The binder covered a patch of the flagellar and swarming motility protein where strands offered backbone hydrogen bonds, aromatic rings and charges of both signs, next to a polar loop.

Target sequence: MFIELTSRSNGRKIKVSKHAIGYMKDVGILEWKQEGLFKRGNWVEDKKDRFTKLNIFGQIVYVNETVEEIEKLIEGD

The binder was a nanobody (VHH), numbered here sequentially, with this starting sequence: QVQLQESGGGLVQAGGSLRLSCAASGSISNIDSTDWDRQAPGKQRELVATITSGSATKYADSVKGRFTISRDNAKNTVYLQMNSLKPEDTAVYYCNAKVFVTEDLAGRYWGQGTQVTVSS

Computed backbone of the complex, before any changes:
Amino acid sequence: MFIELTSRSNGRKIKVSKHAIGYMKDVGILEWKQEGLFKRGNWVEDKKDRFTKLNIFGQIVYVNETVEEIEKLIEGD
Amino acid sequence: QVQLQESGGGLVQAGGSLRLSCAASGSISNIDSTDWDRQAPGKQRELVATITSGSATKYADSVKGRFTISRDNAKNTVYLQMNSLKPEDTAVYYCNAKVFVTEDLAGRYWGQGTQVTVSS
Repeated sequence: MFIELTSRSNGRKIKVSKHAIGYMKDVGILEWKQEGLFKRGNWVEDKKDRFTKLNIFGQIVYVNETVEEIEKLIEGD
Repeated sequence: QVQLQESGGGLVQAGGSLRLSCAASGSISNIDSTDWDRQAPGKQRELVATITSGSATKYADSVKGRFTISRDNAKNTVYLQMNSLKPEDTAVYYCNAKVFVTEDLAGRYWGQGTQVTVSS
């Protein structure tokens, strides 16, 4: 009952029991956007560049796979 | 809150070498990764190389074997060693860093860019 994920920090494959995942969340990537010389800028999320925070028995692990990719792996199909 | 300063660009003959530097300052304790991108005139910006906090690296196919990304943690500086340079490597090179602001959110910070020109 293990899925294979890719560690964000070192790029290595890790095998994670799907039953050990407490929760998972997207990590959003923000770009600074300023749309005019005198307008205040703001941070805007880049929805195409995301990775995943996992909680595994209370420990935070970052992986390259998206939440959607992990969900597919958990389903096993 | 993060400043990135590129240096090391210039004019070089084909077959030559350059080393670019990207010095980071400010709130840099939580860097996820640092990238080098480049943009040639009339072309889209492309990823050249990336290095993560645990030193995983990735390269564009066009530079594999010629370029090496590395990091000096004591100097908070990421390098791009560019060997066997070709005219098609001519571009403005930008460093950018993804830095966590919370556990769920990272900001992307860009340098100003440094010009690399490779002549035949």

Its CDR1 and CDR2 loops met the target loop at R8 to N10, while CDR3 paired with the target strand at G28 and L30. All structures here were modeled, so every effect on binding is a prediction, not a measurement. Each design was built from and compared with the best so far, called the reference.

D32S with T52V lowered predicted affinity. Binder D32 had formed a salt bridge with target R8 and rested against target F51, while binder T52 had hydrogen-bonded to the backbone of target S9. Serine lacks the charge and valine the hydroxyl, so either loss could have mattered, but the variant could not be placed reliably.

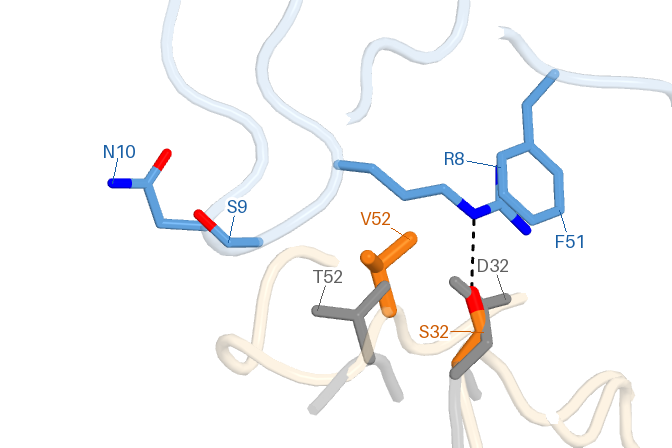
T52V and D32S beside target R8, S9 and F51, with old side chains gray, new ones orange and target residues blue. Dashes in these pictures mark polar contacts in a single prediction; the text goes by what most predictions agree on, which may be fewer bonds.

T52S with T102N increased predicted affinity, and both were carried into the new reference. Binder S52 kept the hydrogen bond to target S9 but gave up threonine's packing there. Binder position 102 had no lasting contact before or after. The contacts did not explain the gain or assign it to either mutation.

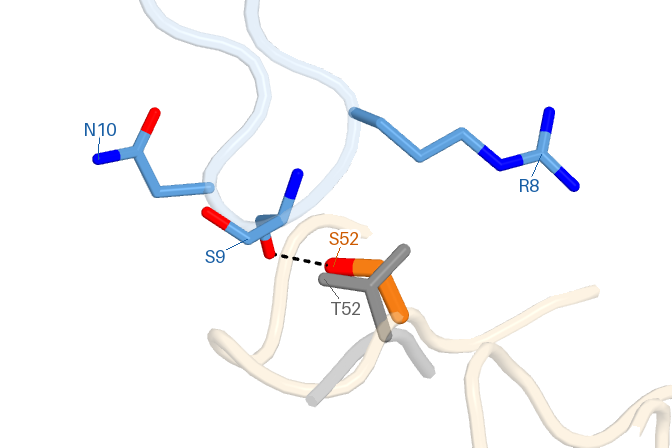
T52S beside target R8, S9 and N10.

With F100M and Y109F, predicted affinity was much lower. Binder F100 had nestled against target F51 and Y62, and binder Y109 against target W43. No trustworthy complex emerged. Flexible methionine may have fitted the aromatic pair less well than a ring, or the tyrosine hydroxyl may have been missed.

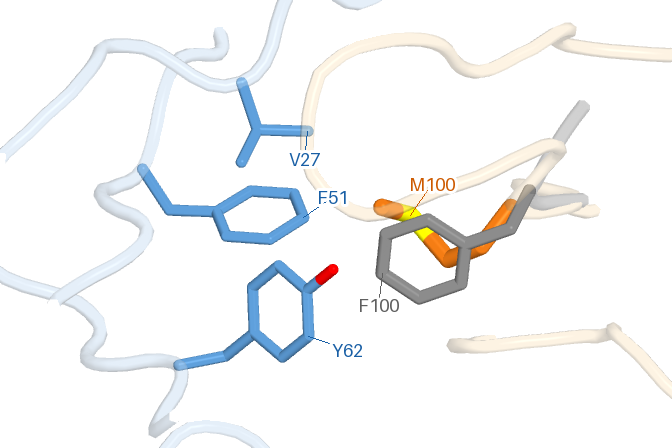
F100M overlaid on the reference pose, near target V27, F51 and Y62.

S55G and Y109V decreased predicted affinity sharply, leaving the binder's placement uncertain. Binder S55 had only grazed target S9, whereas binder Y109 had lain against target W43. A short, branched valine probably could not cover that broad indole ring, although its effect was not isolated.

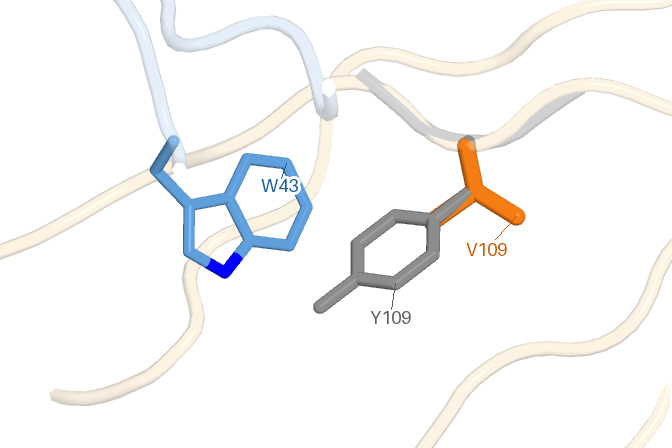
Y109V overlaid on the reference pose, near target W43.

For E103D with L105R, predicted affinity was lower. Binder D103 retained the salt bridge to target K53 and its backbone hydrogen bond to target Y62, but the shorter side chain no longer packed against the lysine. Binder R105 preserved leucine's contacts with target G28 and L30 and added a salt bridge to target E45. The lost packing may have outweighed that addition, a reminder that an extra salt bridge does not guarantee improvement.

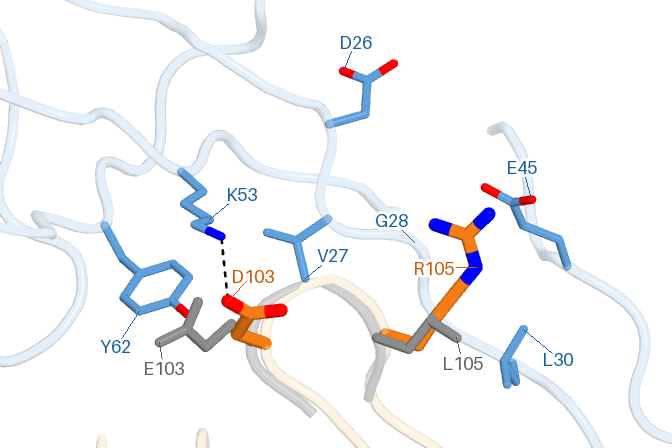
E103D and L105R among target G28, L30, E45, K53 and Y62.

Combining S52H and F100G brought a large decrease in predicted affinity. Histidine replaced the small hydroxyl that had bonded to target S9, and glycine left no side chain for target F51 and Y62. Both crowding at the loop and lost aromatic packing were plausible, with no dependable structure to distinguish them.

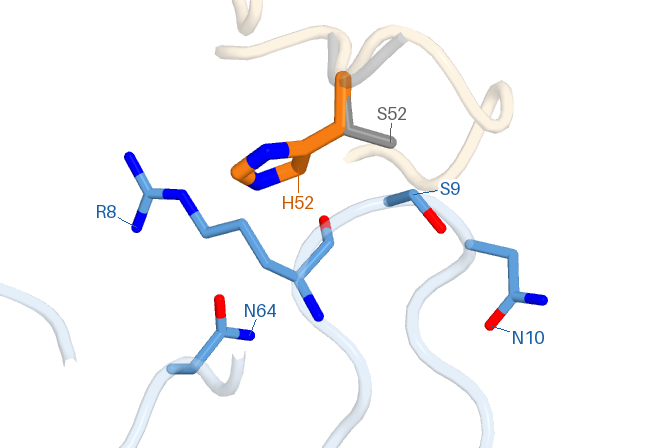
S52H overlaid on the reference pose, near target R8, S9, N10 and N64.

The design carrying D32S and S52A had far lower predicted affinity and no well-defined binding position. It removed the charge paired with target R8 and the hydroxyl directed at target S9. Like D32S with T52V, it suggested that at least one of these polar links mattered.

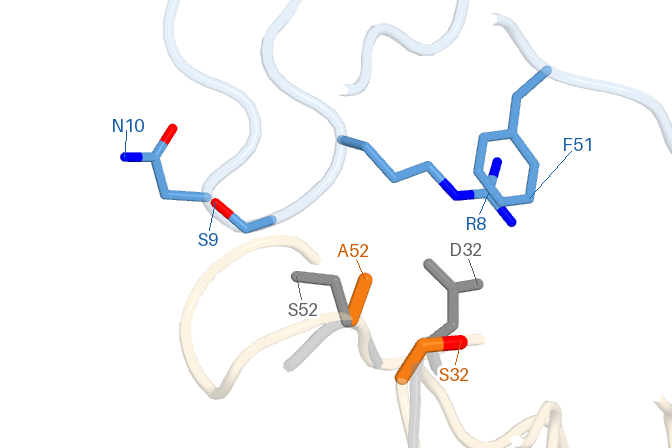
D32S and S52A overlaid on the reference pose, near target R8, S9 and F51.

After G54I and R108H, predicted affinity decreased steeply. Binder G54 had made a backbone hydrogen bond with target S9. Binder R108 had packed against target I29 and E31, paired backbones with target L30, and formed salt bridges with target E31 and D49. The new arrangement was unresolved, but a shorter, mostly neutral histidine would struggle to bridge those acids, and isoleucine might have strained CDR2.

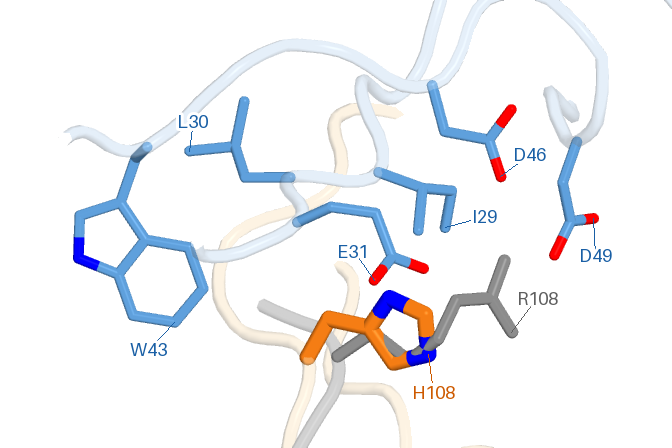
R108H overlaid on the reference pose, near target I29, L30, E31 and D49.

S33R with Y109G gave much lower predicted affinity, without a credible bound structure. Binder S33 had brushed target R8, so arginine may have introduced charge repulsion. Glycine, meanwhile, removed the entire side chain that had met target W43.

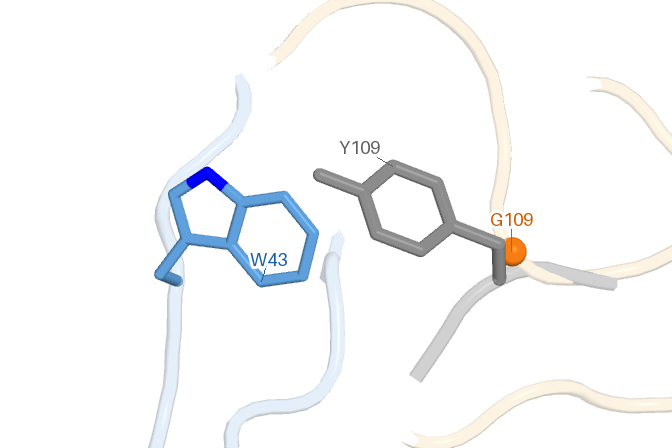
Y109G overlaid on the reference pose, near target W43.

When D32Y accompanied Y109L, predicted affinity decreased greatly. Tyrosine could not reproduce aspartate's salt bridge to target R8, and leucine offered target W43 hydrophobic bulk but no flat ring. Either explanation remained tentative because the variant's position was unclear.

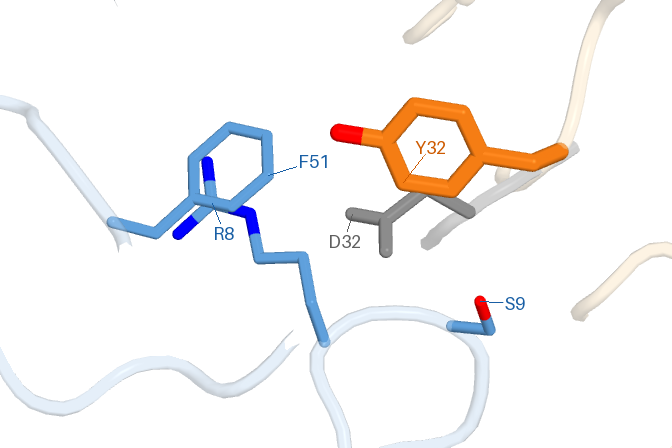
D32Y beside target R8, S9 and F51.

D32W and G54Q left predicted affinity far lower, and the complex could not be modeled with confidence. Both put larger residues at the target loop. Tryptophan sacrificed the charge facing target R8, while glutamine may have disfavored the backbone shape that let glycine bond to target S9.

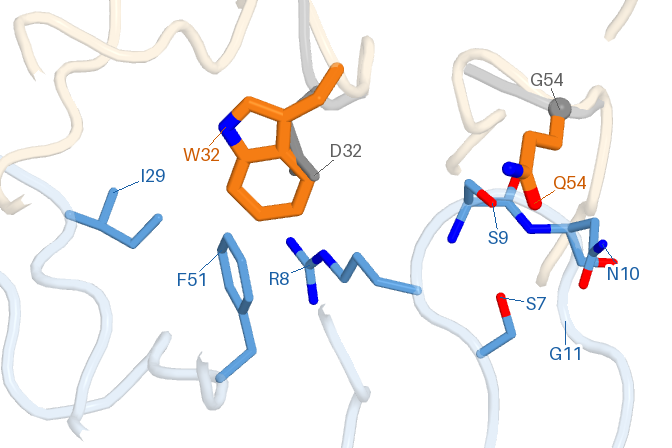
D32W and G54Q overlaid on the reference pose, near target R8, S9, N10 and F51.

With D104S and L105I, predicted affinity decreased substantially. Binder D104 had bridged target K25 and K53 while bonding through its backbone to target G28, and binder L105 had leaned on target G28 and L30. No reliable geometry emerged. Losing the acid between the lysines was a likely cost, though isoleucine's branching could also have contributed.

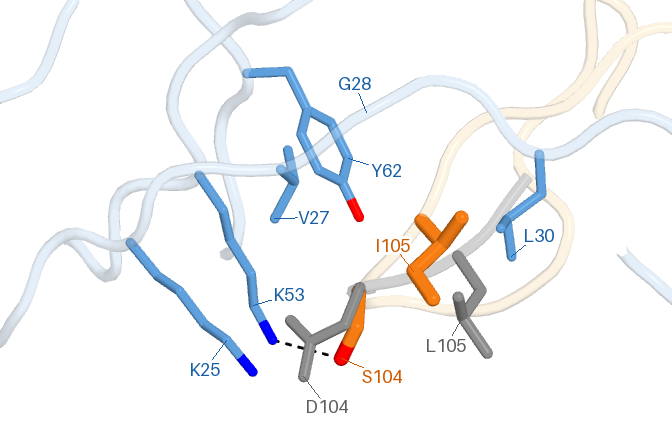
D104S and L105I among target K25, G28, L30 and K53.

F100I plus G107Y lowered predicted affinity. Binder I100 still touched target F51 and Y62, and binder Y107 packed against target L30 and W43, which glycine had scarcely reached. Elsewhere, binder D104 lost its salt bridge to target K53, and packing against target E31 passed from binder R108 to binder W110. The added bulk or the missing ring at position 100 may have shifted CDR3 unfavorably.

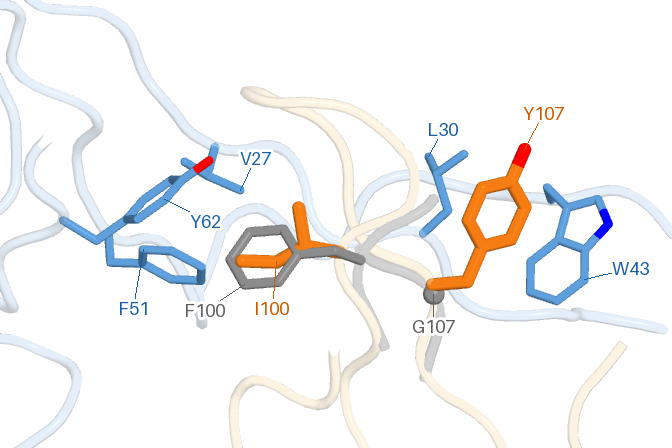
F100I and G107Y among target L30, W43, F51 and Y62.

T34E with S55G left predicted affinity essentially unchanged, so the reference stayed. Binder position 34 made no consistent contact in either form, and position 55 still only skimmed target S9. This apparent tolerance of S55G pointed to Y109V as the likelier cause of their earlier joint loss.

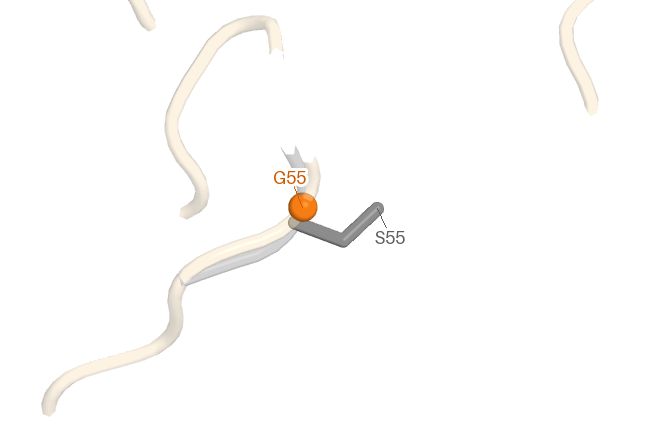
S55G, with no target residue close enough to be drawn.

For L105R with G107A, predicted affinity was higher, and both joined T52S and T102N in the reference. Binder R105 kept packing against target L30 but not target G28, while binder A107 now packed against target W43. Alanine's methyl group may have filled a small gap without the rearrangement seen in the design containing tyrosine. Neither mutation was tested alone, so the credit could not be divided.

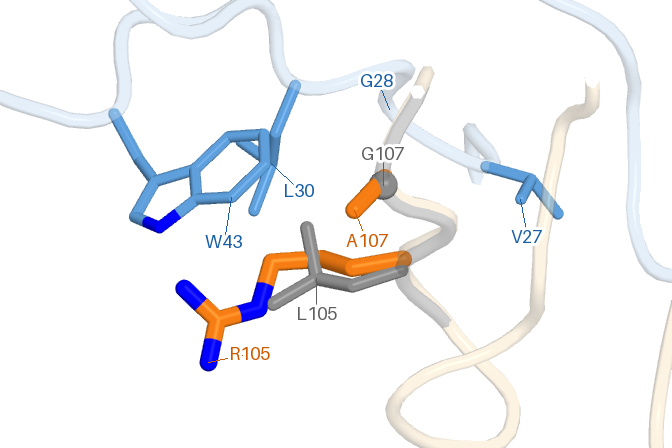
L105R and G107A beside target G28, L30 and W43.

R108L and Y109F produced a steep decrease in predicted affinity. Binder L108 kept the backbone bond to target L30 and packing against target E31, but lost contact with target I29 and the salt bridges to target E31 and D49. Binder F109 still met target W43. A new salt bridge from binder K98 to target D49 and packing of binder D104 against target K25 did not compensate. The missing charge was a plausible cause, although Y109F had also appeared in an earlier large loss.

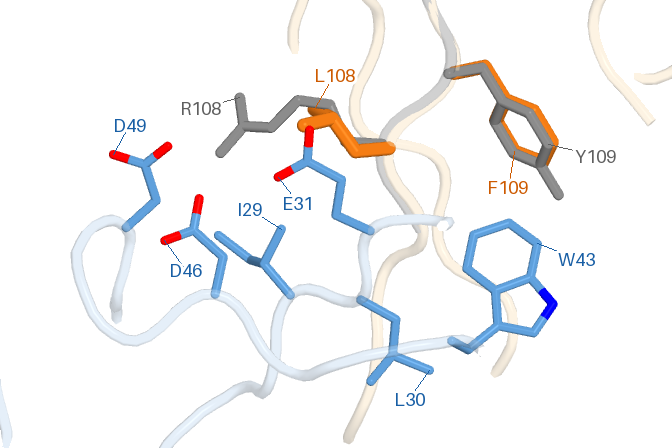
R108L and Y109F among target I29, E31, W43 and D49.

With S53H and R105F, predicted affinity held about level, and neither was kept. Binder position 53 remained at the fringe of target S9. Binder F105 lay against target G28 as well as L30, and binder D104 gained packing against target K25. Position 105 therefore seemed to accept quite different large side chains.

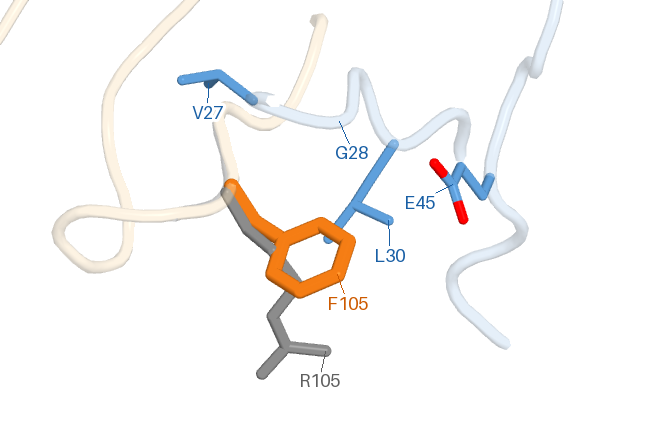
R105F beside target V27, G28, L30 and E45.

S53E with D104I made predicted affinity much lower and left no convincing complex. Binder S53 had hardly engaged target S9, whereas isoleucine replaced the acid between target K25 and K53 with a hydrocarbon. Together with the D104S design, this suggested a need for negative charge there, though a cost from S53E was not excluded.

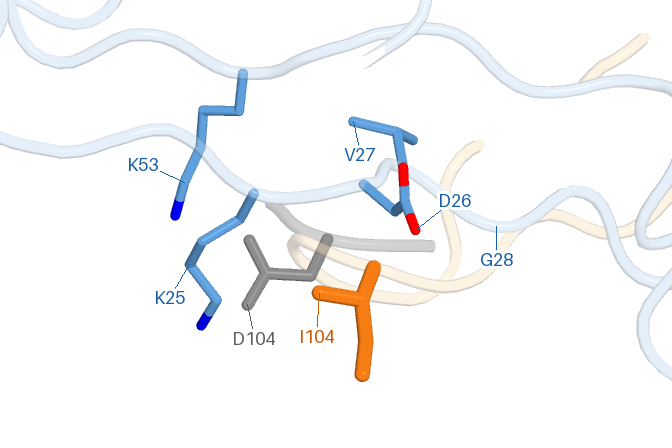
D104I overlaid on the reference pose, near target K25, G28 and K53.

The best design overall carried T52S, T102N, L105R and G107A. Its predicted affinity was much higher than that of the starting nanobody, and its interface was modeled with moderate confidence.

Final sequence: QVQLQESGGGLVQAGGSLRLSCAASGSISNIDSTDWDRQAPGKQRELVATISSGSATKYADSVKGRFTISRDNAKNTVYLQMNSLKPEDTAVYYCNAKVFVNEDRAARYWGQGTQVTVSS

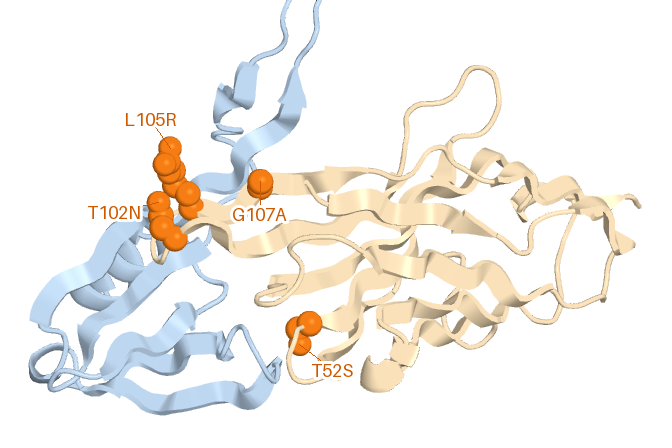
The whole final complex, with the target pale blue, the binder pale orange and side chains that differ from the start as orange spheres.

The predictions favored a binder whose CDR3 backbone paired with target G28 and L30 through positions 104, 106 and 108, with matching charges alongside. Binder E103 and D104 supplied acids for the target's lysine patch at K25 and K53, and binder R108 supplied a long, positive side chain for target E31 and D49. Aromatic rings were preferred at binder F100, against target F51 and Y62, and at binder Y109, against target W43, with a small alanine at 107 and a large side chain at 105 completing the packing. At the target loop, the preference was for an acid at binder 32, a small hydroxyl at 52 and glycine at 54. Because mutations came in pairs, these assignments remained inferences, but the predictions argued against neutralizing the paired charges, replacing F100 or Y109, or adding bulk at binder positions 32, 52 and 54.